Side-chain substitutions in a nanobody designed against glyoxalase

Target sequence: MKLTSEQVKQTVNQLGAQVLPDEHPAMPQLNSMFGEHTFFVDEMGLKVLEPTASPGADRQSGEVVSLADWGDSDLTRLMAHEPEPTGVIVVFEHVRH

Starting nanobody sequence: QVQLVESGGGLVQAGGSLRLSCAASGSFFFIVQAGWYRQAPGKQRELVAVIKGFRSTKYADSVEGRSTISSDNAKNTVYLQLSSLKPEDTAVYYCNAKLLGYSDIGSTDDYWGQGTQVTVSS

The site on glyoxalase comprised a stretch from V12 to F34, a segment around V41, E43 and L46, and a largely loop region from W70 to L78. Residues are numbered sequentially along each chain, without an antibody numbering scheme. All structures and outcomes reported here were computed, and none was measured. The starting nanobody could not be placed on the target with confidence, and each variant was made from, and compared with, the best design so far.

(1) The first substitution was L100→M in CDR3, where the leucine had no reliable contacts. The variant was inferior by the score. With the more flexible methionine the placement remained uncertain, so no structural reason could be given.

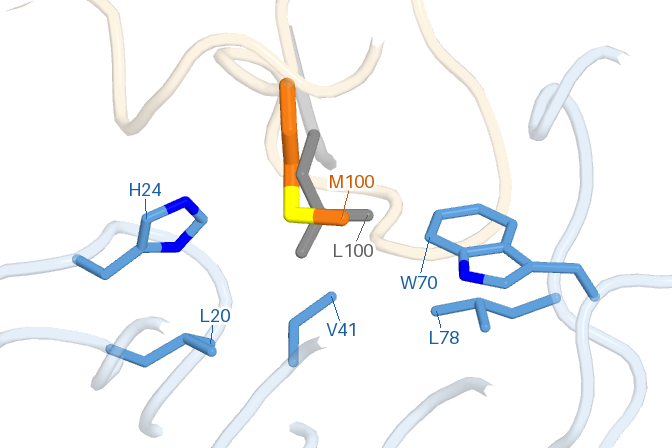
L100→M near target L20, H24, V41, W70 and L78, with the old side chain in gray, the new one in orange and target residues in blue. The close-ups each come from a single predicted structure, whose polar contacts are dashed; the text goes by what most predictions agree on, which may be fewer bonds.

(2) K52→N in CDR2 was combined with I105→N in CDR3, neither position having established partners. By the score, this pair was inferior. The two small amides left the binding mode unresolved.

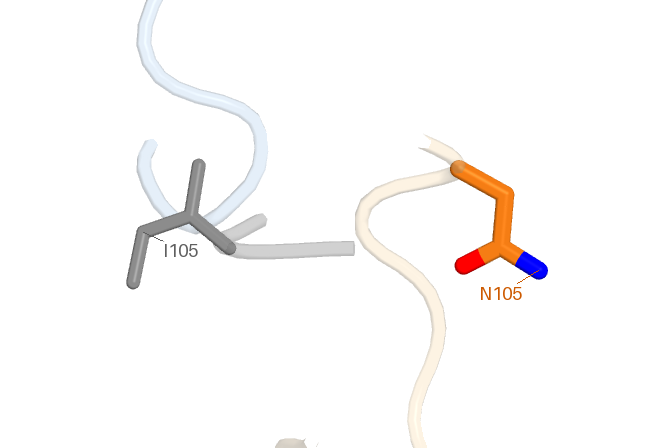
I105→N, with the old binder laid onto the new pose and no target residue close enough to draw.

(3) F54→Y in CDR2 accompanied K98→I and G106→N in CDR3, again without known contacts. The result was inferior and still lacked a dependable position on the target.

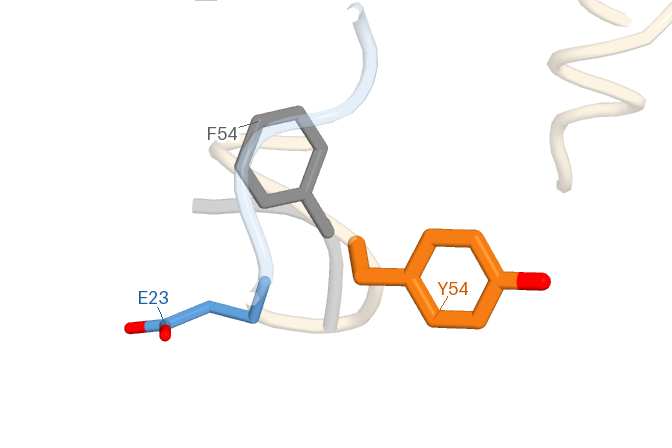
F54→Y near target E23, with the old binder laid onto the new pose.

(4) G53→H, F54→I and R55→V altered three consecutive CDR2 residues whose partners were undefined. This variant also scored as inferior. No trustworthy interface emerged to explain why, and the starting sequence was retained.

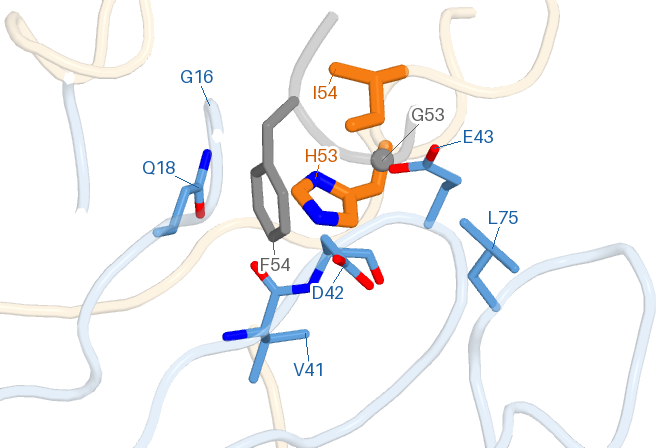
G53→H and F54→I near target G16, Q18, V41, D42, E43 and L75.

(5) Y102→E and I105→F replaced two CDR3 residues with no assignable contacts. The variant was far superior by the score and became the best design so far. It adopted a confident pose, with binder E102 against target P25. Binder F105 lay among target L30, M33, F34, L46 and L78, and its backbone hydrogen-bonded to target Q29. Burying a ring in this hydrophobic patch plausibly anchored the loop, although the two substitutions were not separated.

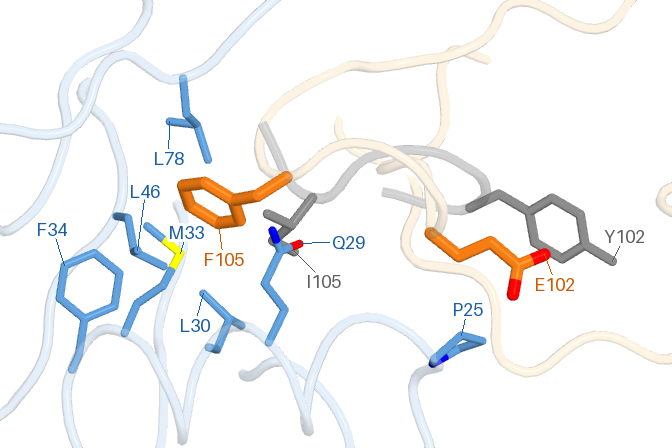
I105→F and Y102→E with target P25, Q29, L30, M33, F34, L46 and L78.

(6) Q33→R changed a CDR1 glutamine that only grazed target S73, D74 and L75. The score judged it superior, and it was carried forward. The arginine formed a salt bridge with D74, while binder V32 gained contact with L75. A long, positive side chain probably suited this acidic loop position better than a neutral amide.

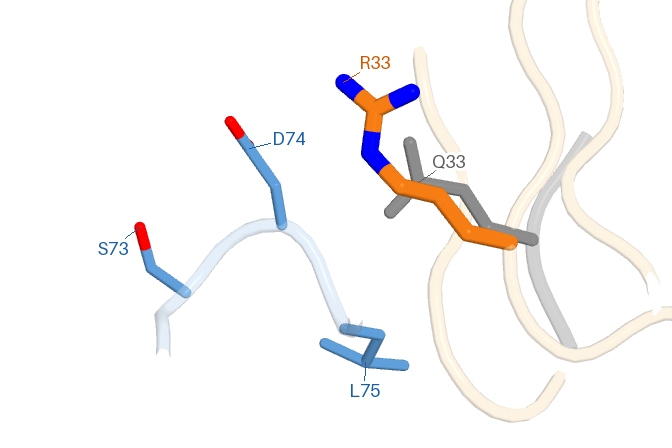
Q33→R beside target S73, D74 and L75.

(7) F30→L replaced a CDR1 ring that rested on target Q18, V19, L20, P21 and V41. The variant was inferior. Leucine reached only Q18 and V41, and the binder also lost the R33 salt bridge, the L100 contact with target L20 and the F105 backbone bond to target Q29. The smaller side chain apparently underfilled this surface.

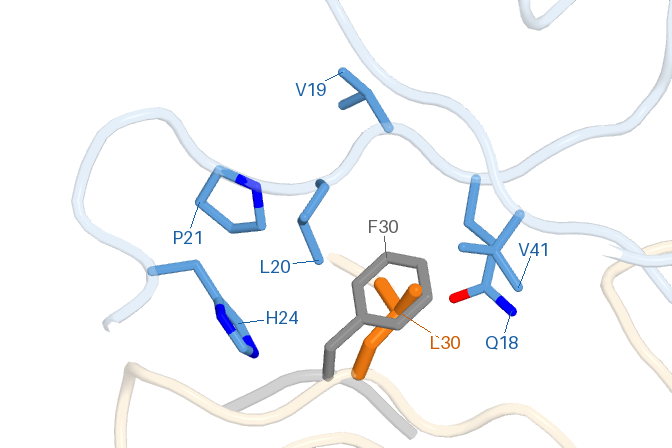
F30→L with target Q18, V19, L20, P21, H24 and V41.

(8) F30→W placed a larger ring at the same position between the target's Q18–P21 loop and V41. By the score it was far inferior. Tryptophan kept every partner, added target H24 and hydrogen-bonded to the V19 backbone, while binder F105 lost target L78. These contacts did not explain so large a decline, though the extra bulk may have disturbed the overall fit.

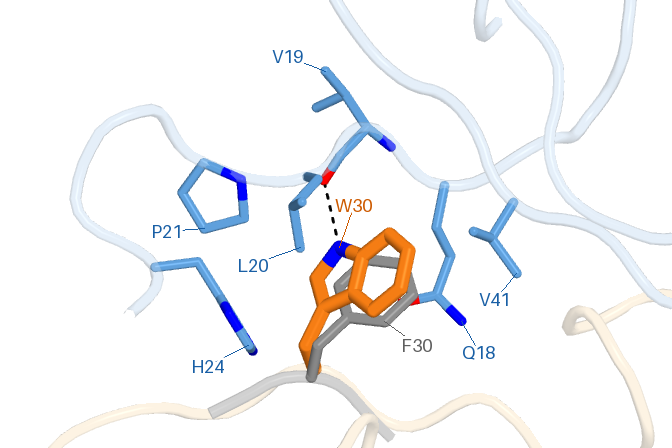
F30→W with target Q18, V19, L20, P21, H24 and V41.

(9) L100→Y altered a CDR3 leucine that now touched target L20 and H24 and bonded to H24 through its own backbone. The outcome was far inferior, and the nanobody could no longer be positioned reliably. The space was perhaps too confined for a rigid ring with a polar tip.

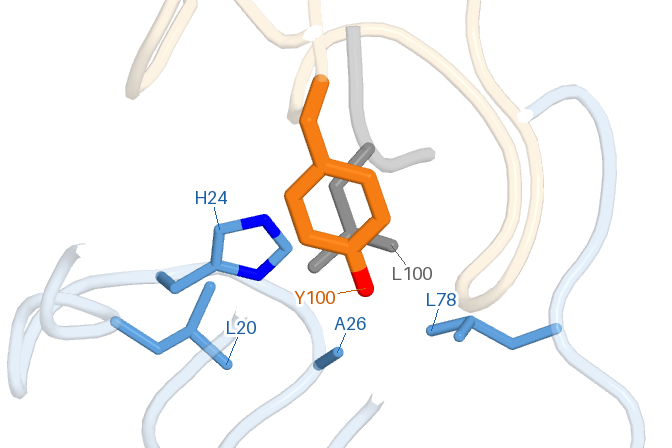
L100→Y near target L20, H24, A26 and L78.

(10) R33→S in CDR1 and R55→S in CDR2 replaced arginines that formed salt bridges with target D74 and E43, respectively. This variant scored as far inferior and lost its defined pose. Short, neutral serines could not reproduce either charge pair, a likely cause, but the share of each was unknown.

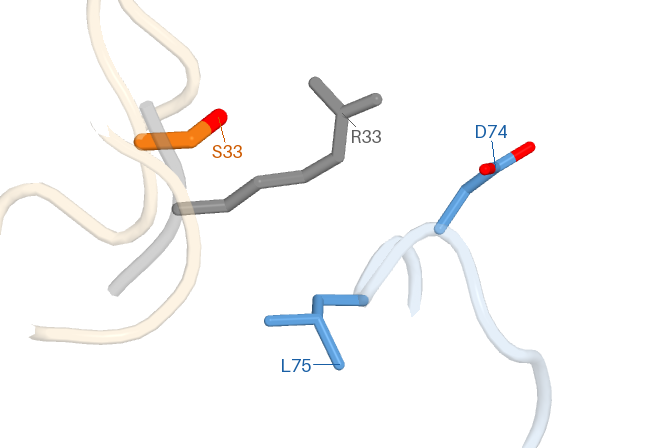
R33→S near target D74 and L75.

(11) F54→Q exchanged a CDR2 ring lying against target G16 and Q18 for an amide. It proved superior by the score and was kept. Glutamine preserved the Q18 contact and hydrogen-bonded to the backbone of target G16 and A17. It presumably satisfied exposed peptide groups that phenylalanine could only cover.

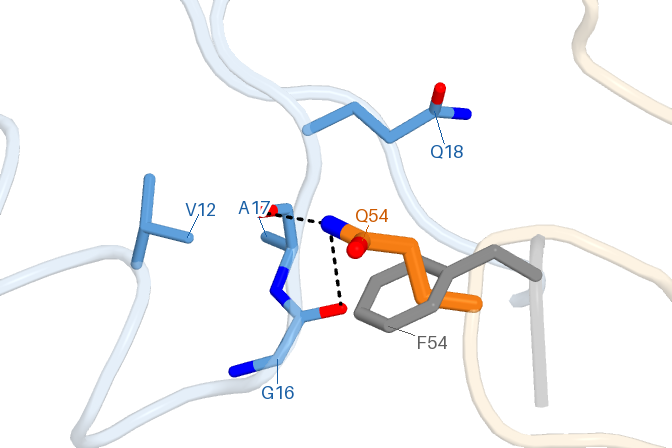
F54→Q with target V12, G16, A17 and Q18.

(12) S56→D changed a CDR2 serine in contact with target E43. The score was essentially unchanged, and serine was retained. Aspartate brought a like charge close to E43, and binder Q54 lost its bond to target A17. Solvent may have screened the repulsion.

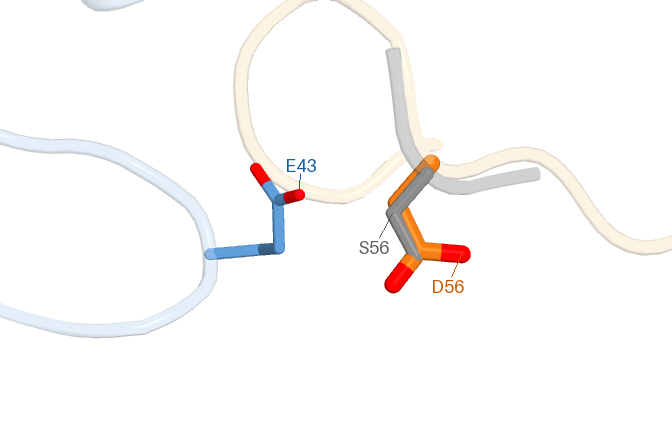
S56→D beside target E43.

(13) F29→S in CDR1 was combined with S103→T and G106→S in CDR3. Binder F29 had no stable partner, S103 brushed target Q29, and G106 shared a backbone hydrogen bond with target L78. The combination was superior and became the best design so far. S106 kept that bond and added contact with L78, whereas S29 and T103 remained largely unengaged. Binder E102 gained a backbone bond with target A26, and binder D104 and F105 made new contacts with target Q29. In exchange, binder L100 lost target H24, and D104 lost its salt bridge to target R77. CDR3 seemed to have resettled, but no single substitution could be credited.

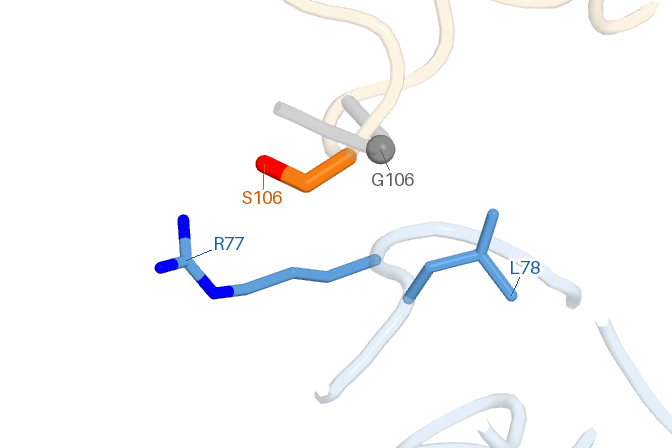
G106→S with target R77 and L78.

(14) R55→G in CDR2 was made with K98→V and F105→I in CDR3. R55 by then touched target G16 and bonded to the L15 backbone, K98 met target D74, and F105 occupied the hydrophobic patch. By the score, the variant was inferior. G55 had no lasting contact, and V98 only skimmed target L75. I105 touched target A26 and L30 and kept its backbone bond to Q29, but no longer reached M33, F34 or L78. Binder Q54 also lost both bonds to the target backbone. Together these losses probably outweighed new hydrogen bonds from binder R33 and S56.

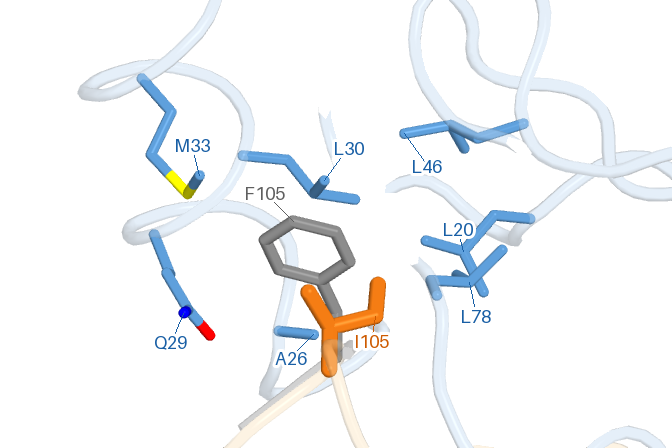
F105→I with target L20, A26, Q29, L30, M33, L46 and L78.

(15) E102→L replaced the CDR3 glutamate that lay against target P25 and shared a backbone bond with A26. The variant was comparable by the score and was not adopted. Leucine touched target H24 and P25 without the A26 bond, suggesting that the negative charge was dispensable.

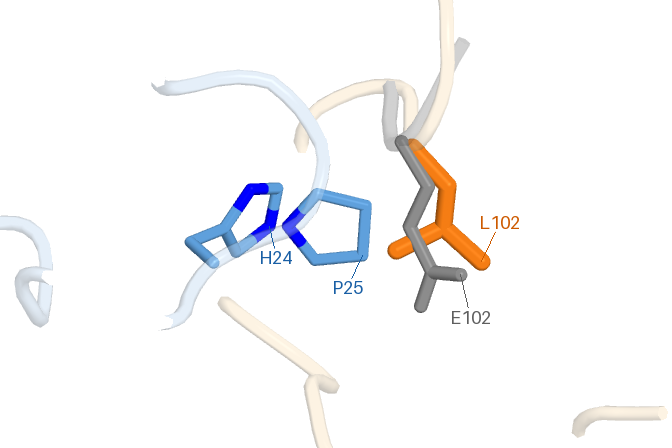
E102→L with target H24 and P25.

(16) F30→T in CDR1 was joined by Q54→N and S56→K in CDR2. The old residues contacted, respectively, the target's Q18–P21 loop and V41, its G16–Q18 stretch, and E43. The result was inferior. Threonine retained only Q18, asparagine bonded only to G16, and lysine touched E43 without a salt bridge. Binder F28 and framework N73 also lost hydrogen bonds to target H24 and Q18. Shortening positions 30 and 54 was a plausible cause, though neither was isolated here.

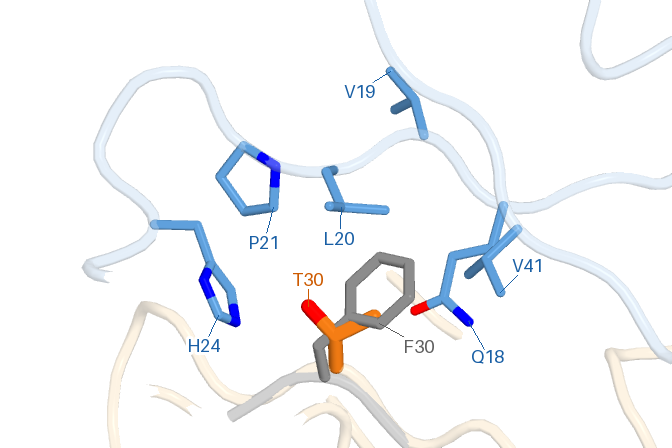
F30→T with target Q18, V19, L20, P21, H24 and V41.

(17) E102→R reversed the charge of the CDR3 residue beside target P25 and A26. The score showed no clear difference, so glutamate stayed. Arginine kept the P25 contact without the A26 bond, and binder S106 lost its packing against target L78. The similar results with acidic, aliphatic and basic residues implied a permissive position, and indirectly pointed to F105 as the more specific contributor in variant 5.

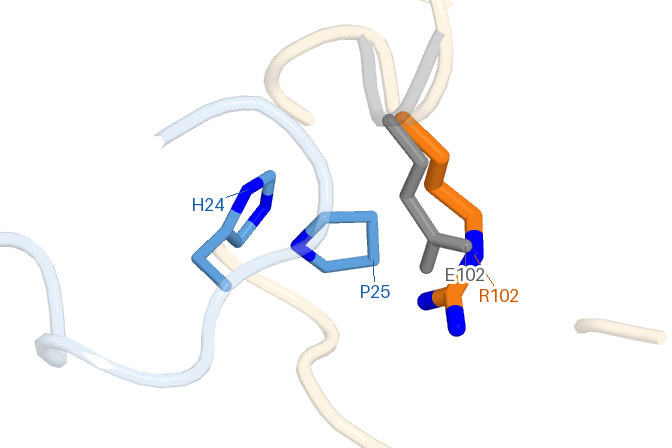
E102→R with target H24 and P25.

(18) F105→Y added a hydroxyl to the CDR3 ring contacting target Q29, L30, M33, F34 and L78. The variant scored about equally and was not taken up. Tyrosine preserved those contacts and the backbone bond, although binder D104 lost its bond to target Q29. The patch appeared to accept either ring.

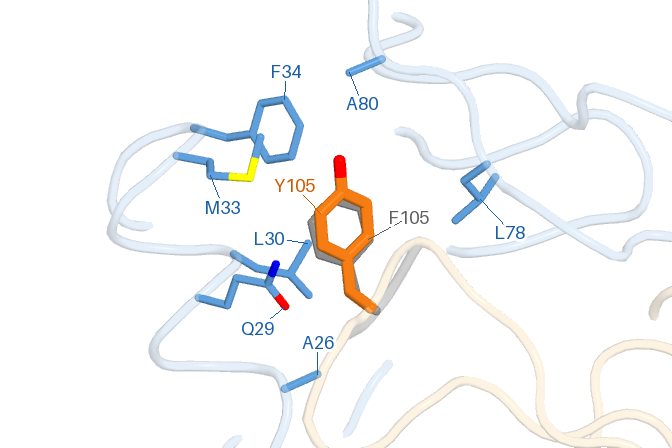
F105→Y with target A26, Q29, L30, M33, F34, L78 and A80.

The best design overall was variant 13, which carried F29→S, Q33→R, F54→Q, Y102→E, S103→T, I105→F and G106→S. It was far superior to the start by the score and had a confidently predicted interface.

Final nanobody sequence: QVQLVESGGGLVQAGGSLRLSCAASGSFSFIVRAGWYRQAPGKQRELVAVIKGQRSTKYADSVEGRSTISSDNAKNTVYLQLSSLKPEDTAVYYCNAKLLGETDFSSTDDYWGQGTQVTVSS

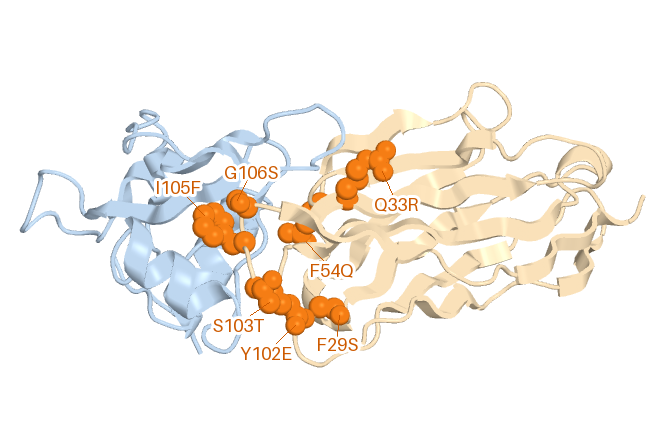
The final complex, with the target in pale blue, the binder in pale orange and side chains differing from the start as orange spheres.

The predictions favored two aromatic anchors on the binder: phenylalanine at 30 against the target's Q18–P21 loop and V41, and phenylalanine or tyrosine at 105 against target L30, M33, F34 and L78. They also favored arginine at binder position 33 for target D74, glutamine at 54 for the G16–A17 backbone, and leucine at 100 beside target L20. Binder S106 and T108 supported these through backbone bonds to target L78 and T76. Binder positions 56 and 102 tolerated changes of charge. The changes to avoid, by the same predictions, were a smaller or larger residue at 30, tyrosine at 100, joint removal of the arginines at 33 and 55, and combined shortening of the side chains at 55, 98 and 105.